# Mutating a minibinder against a Streptacidiphilus acyl carrier protein

Target, the acyl carrier protein: MHTAPWDQKFERTVRAALPYLEPDEPLLPATSLTDCGLDSMGMIQLTEVLERTYGVSFPPGTMPTTAFSSAGTLWGAVQTARVTQQLDAADGSGGRRSAGSAGGAAARAGHLAQPWLP

Starting binder, 72 residues: PSLEERLAEYEREQEEFAEELMRMYDRAKALRARGDDEEAERIYRELLEKGRRFHEEYNSEPLSELRRARRR

The site on the target includes a helical stretch bearing S40, M41, I44, T47, E48 and E51, with D39 just before it and P60, M63, T65 and F68 nearby. The binder has three helices. All structures and binding effects here come from computation rather than measurement. Each mutant is built on, and compared with, the best binder so far, called the working design.

## H55Y

What does tyrosine do at position 55, in helix 2? The mutant is predicted to bind far worse. H55 only grazes the target's D39, yet with tyrosine no reliable binding pose emerges. That faint contact does not explain the loss, and histidine stays.

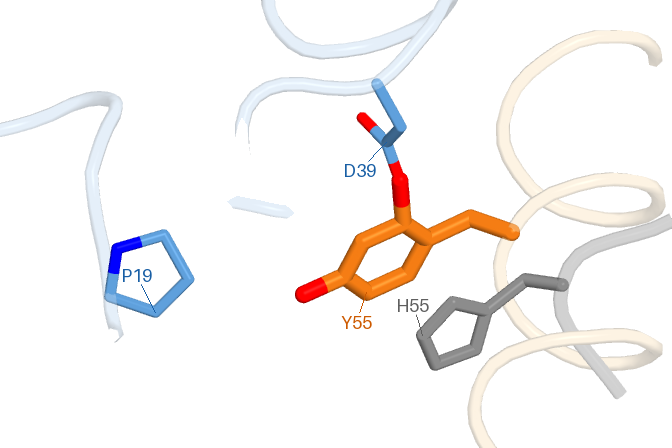
H55Y near target P19 and D39, with the old side chain gray, the new one orange and target residues blue. These views use one predicted model apiece and draw its polar contacts as dashes; only those that persist from model to model count as bonds in the text.

## F17T

Can threonine replace phenylalanine in helix 1? Predicted binding is stronger, and this becomes the working design. Both side chains lie against the target's S40, but the binder shifts, giving up a hydrogen bond from Q14 to S40 and L21's contact with target M41. A smaller residue may simply seat better here.

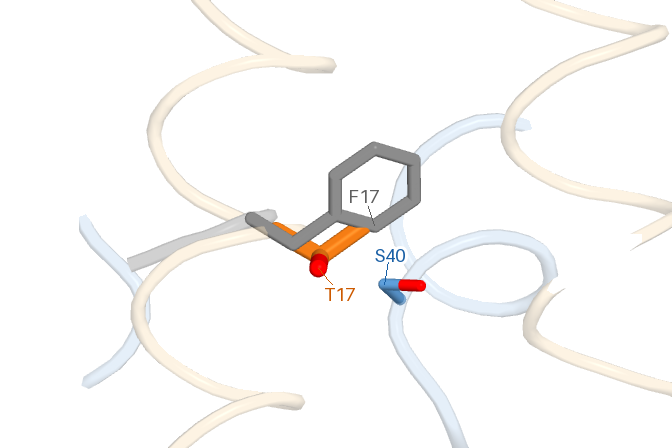
F17T beside target S40.

## Q14D

How does aspartate fare a turn earlier? It is predicted to stabilize the complex and is kept. Q14 touches the target's D39 and hydrogen-bonds to the backbone of S40. D14 does both, while also nestling against S40 and forming a further hydrogen bond to it. Carboxylates are good acceptors, and this fit probably outweighs the like charge of D39.

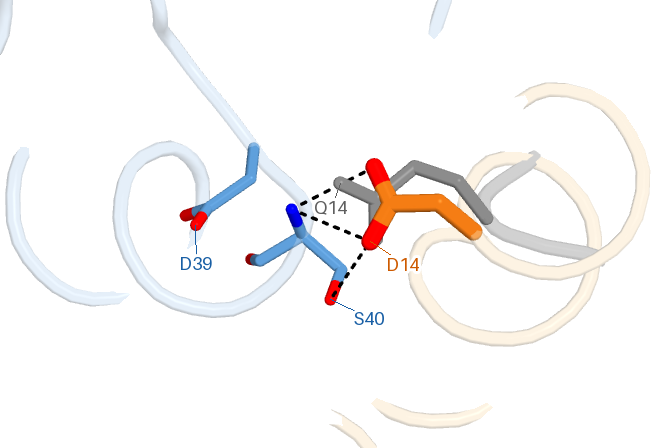
Q14D with target D39 and S40, the old binder laid onto the new pose.

## E15K

What follows from reversing the charge at position 15? Predicted binding is about the same, so E15 remains. Lysine loses glutamate's hydrogen bond to the target's T65 but still rests against it, suggesting that the bond contributes little.

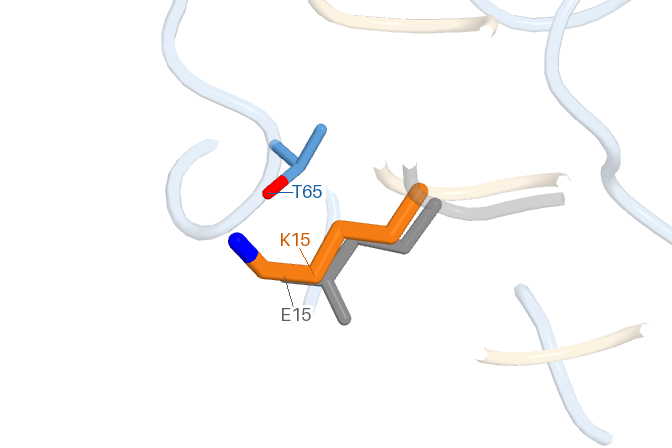
E15K beside target T65.

## R32W

What about tryptophan further along helix 1? The complex is predicted to be about as stable as before, and R32 stays. Tryptophan retains the backbone hydrogen bond to the target's R108 and lies across A105, R108 and A109. Meanwhile the binder's Y25 loses touch with target I44, so gains and losses may cancel.

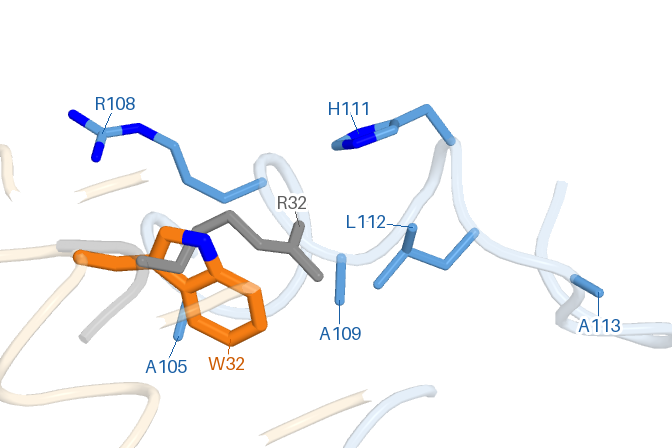
R32W near target A105, R108, A109 and L112.

## E16A/E19A

How does the binder respond when two helix 1 glutamates become alanines? It is predicted to bind worse, and both glutamates are retained. E16 has no lasting target contact, and E19 merely brushes the target's T65, which A19 no longer does. These contacts explain little, and neither mutation can be blamed alone.

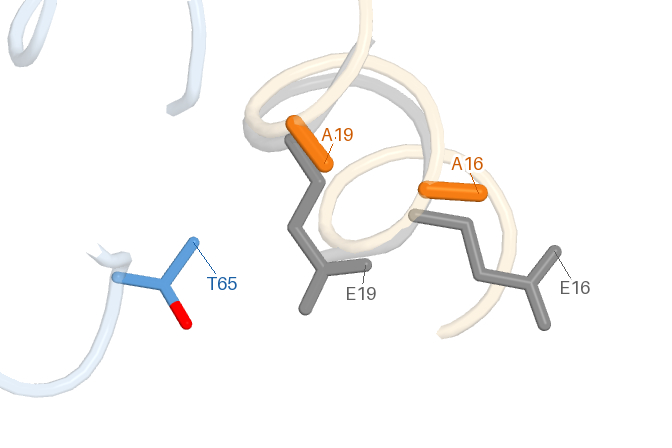
E16A/E19A near target T65.

## L21M

Can methionine stand in for leucine at position 21? Predicted binding is weaker, so L21 stays. Leucine sits against the target's S40, M41 and I44, whereas methionine misses M41, and the binder's T17 comes away from S40. Branched leucine seems to fill this spot better than a flexible, unbranched chain.

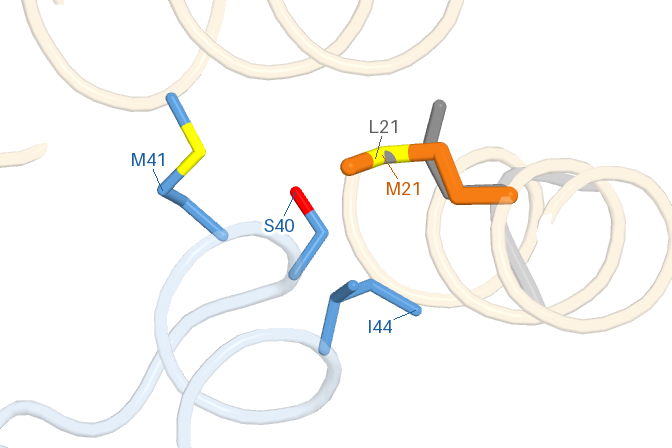
L21M among target S40, M41 and I44.

## D14Y

What happens with an aromatic ring at position 14? The mutation is predicted to destabilize the complex severely and is dropped. Aspartate's hydrogen bonds with the target's S40 give way to a model with no dependable pose. Tyrosine is probably too large to reproduce that close polar fit.

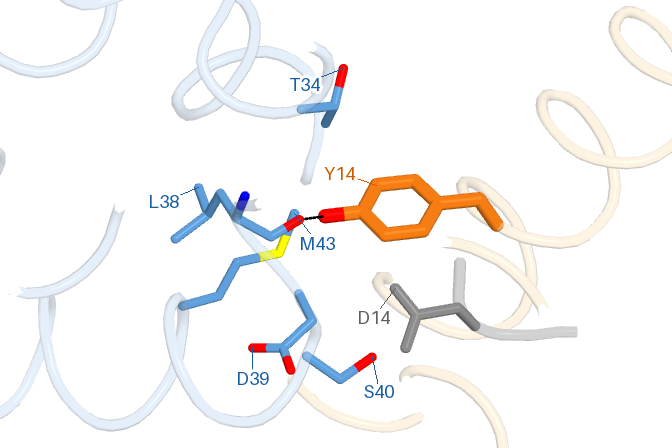
D14Y near target L38, D39, S40 and M43.

## L47R

How does arginine do at position 47, in helix 2? The mutant is predicted to bind much worse and is discarded. L47 leans on the target's I44, while the arginine mutant finds no convincing pose. A charged group is likely a poor partner for this hydrophobic surface.

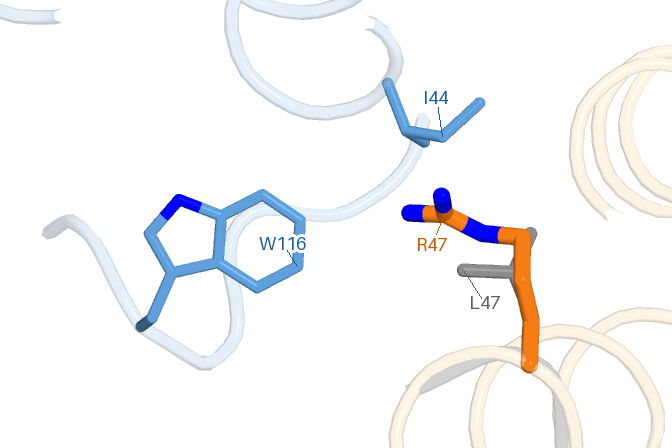
L47R near target I44 and W116, the mutant laid onto the earlier design's pose.

## L47F

And phenylalanine at the same position? Predicted binding is again far weaker, and leucine stays. In place of L47's contact with the target's I44, there is no trustworthy pose. Since phenylalanine is also nonpolar, size and shape appear to matter as well as hydrophobicity.

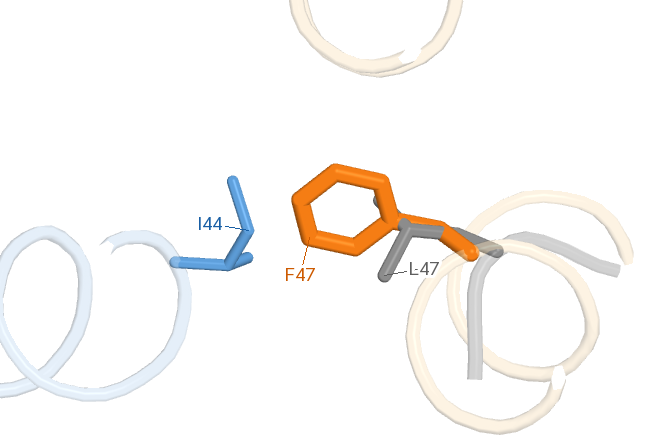
L47F near target I44, the mutant laid onto the earlier design's pose.

## T17L/H55Y

What if leucine at 17 and tyrosine at 55 arrive together? The pair is predicted to bind better and becomes the working design. L17 keeps threonine's contact with the target's S40. H55, which by now touches target D39 and M41 and hydrogen-bonds to S40, is replaced by a tyrosine with no persistent contact. The binder shifts, and its L47 reaches M41.

H55Y was predicted to be very harmful in the starting binder, so its effect seems to depend on its surroundings. T17L is not tested alone, and neither mutation can take the credit.

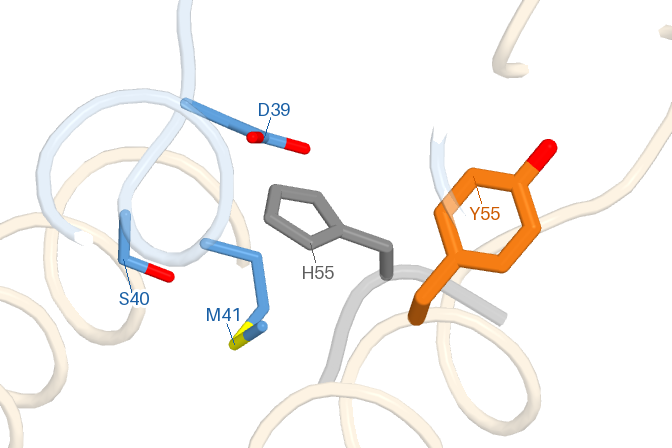
The H55Y part of this mutant, with target D39, S40 and M41.

## M22I/R71I

What do isoleucines at 22 in helix 1 and 71 in helix 3 bring? They are predicted to destabilize the complex greatly and are not kept. M22 spans the target's I44, M63 and F68, but I22 reaches only I44. R71 lies along target Y20, D35 and C36 and forms a salt bridge with E25, while I71 retains only D35. The pose also moves. Lost reach at either position, or both, could be responsible.

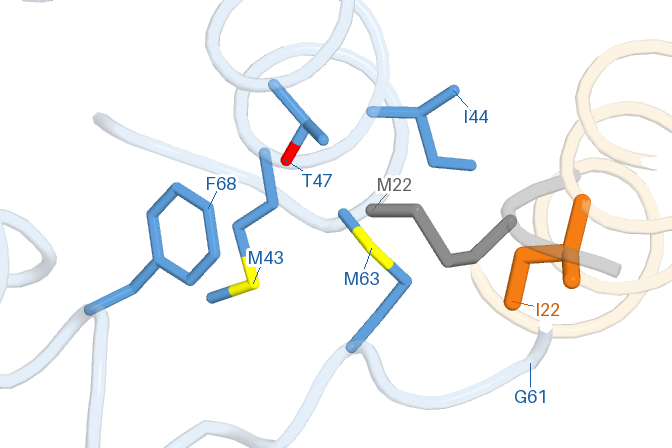
The M22I part of this mutant, near target I44, M63 and F68.

## E19A/E61P

How does alanine at 19 combine with proline in helix 3? Predicted binding is much weaker, and the working design stands. E19's slight touch on the target's T65 disappears, and position 61 has no stable contact before or after. Yet the pose shifts, and the binder's D14 and L17 lose their packing against target S40. Proline may distort the helix, though E19A may contribute too.

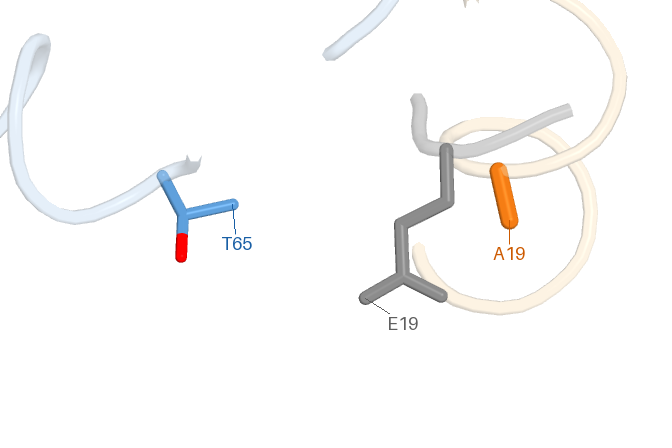
The E19A part of this mutant, near target T65.

## L21G

What does removing the side chain at 21 do? The mutant is predicted to bind far worse, so leucine remains. Where L21 meets the target's S40, M41 and I44, glycine only skims I44. The binder moves, and its L17 and A18 leave S40. Glycine probably opens a gap and weakens the helix.

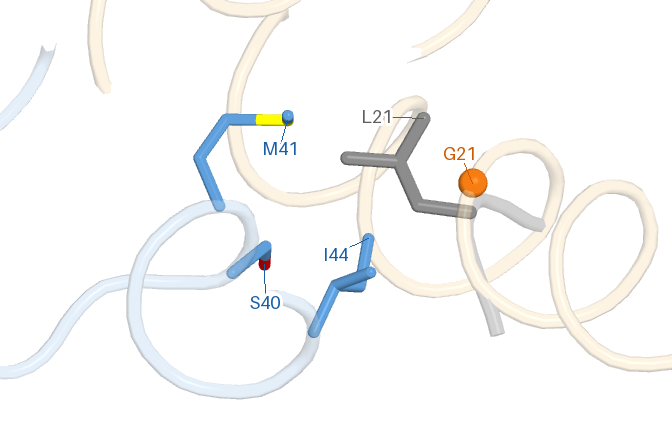
L21G among target S40, M41 and I44.

## Y25L/A30R

What comes of leucine at 25 with arginine at 30, both in helix 1? Predicted binding is essentially unchanged, and the pair is not adopted. Y25 covers the target's I44, T47, E48 and E51 and hydrogen-bonds to E51, while L25 keeps only I44. In a shifted pose, R30 reaches target P60, which A30 did not. New contacts may offset the lost ones, so Y25 is not shown to be dispensable.

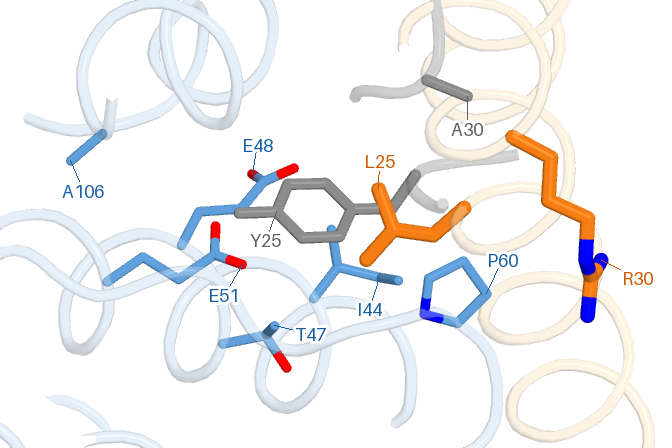
Y25L/A30R near target I44, T47, E48, E51 and P60.

## L47R

How does arginine at 47 fare now that the binder carries L17 and Y55? It is predicted to destabilize the complex markedly and is rejected. This time there is a pose, with R47 touching the target's I44 and forming a salt bridge to E48. But leucine's contact with target M41 is gone, and in the shifted binder L21 loses M41 and Y25 loses I44. The salt bridge apparently cannot repay the lost hydrophobic packing.

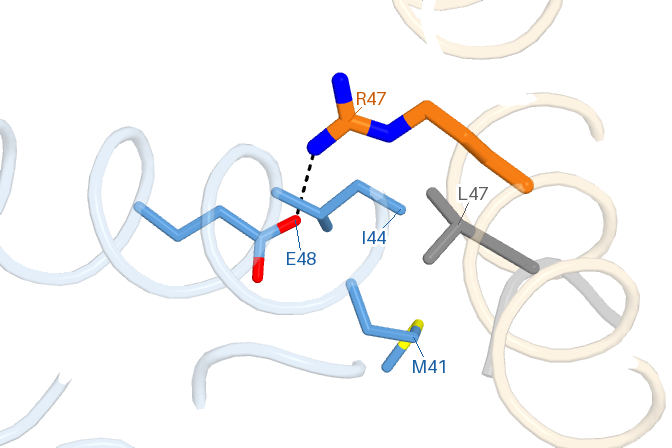
L47R with target M41, I44 and E48.

## The resulting design

The best design is the T17L/H55Y mutant. It differs from the start by Q14D/F17L/H55Y and is predicted to bind far better, with a confidently modelled interface.

Its sequence: PSLEERLAEYEREDEELAEELMRMYDRAKALRARGDDEEAERIYRELLEKGRRFYEEYNSEPLSELRRARRR

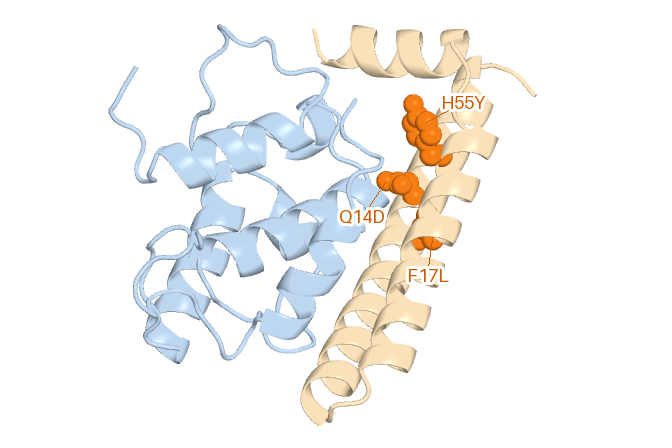
The whole final complex, with the target pale blue, the binder pale orange and side chains that differ from the start as orange spheres.

## What this target wants

The predictions favor close hydrophobic packing around the target's M41 and I44. Leucine suits binder positions 21 and 47, and every replacement tried at either is predicted to weaken binding. At the target's S40, they favor a short hydrogen-bond acceptor, aspartate, at binder position 14. At binder position 17, threonine is preferred to phenylalanine, and leucine is supported only together with Y55.

Around this core, the binder's M22 reaches target M63 and F68, Y25 and K29 make polar bonds to target E51, and R71 pairs with target E25. These look worth preserving, though none is mutated alone. Binder positions 15 and 32 tolerate the substitutions tried.

The predictions argue against tyrosine at 14, methionine or glycine at 21, and arginine or phenylalanine at 47. They also disfavor M22I/R71I and both pairs containing E19A, even though those two pairs alter residues with little target contact. Above all, they favor keeping the packing at the target's M41 and I44 over trading it for a new salt bridge.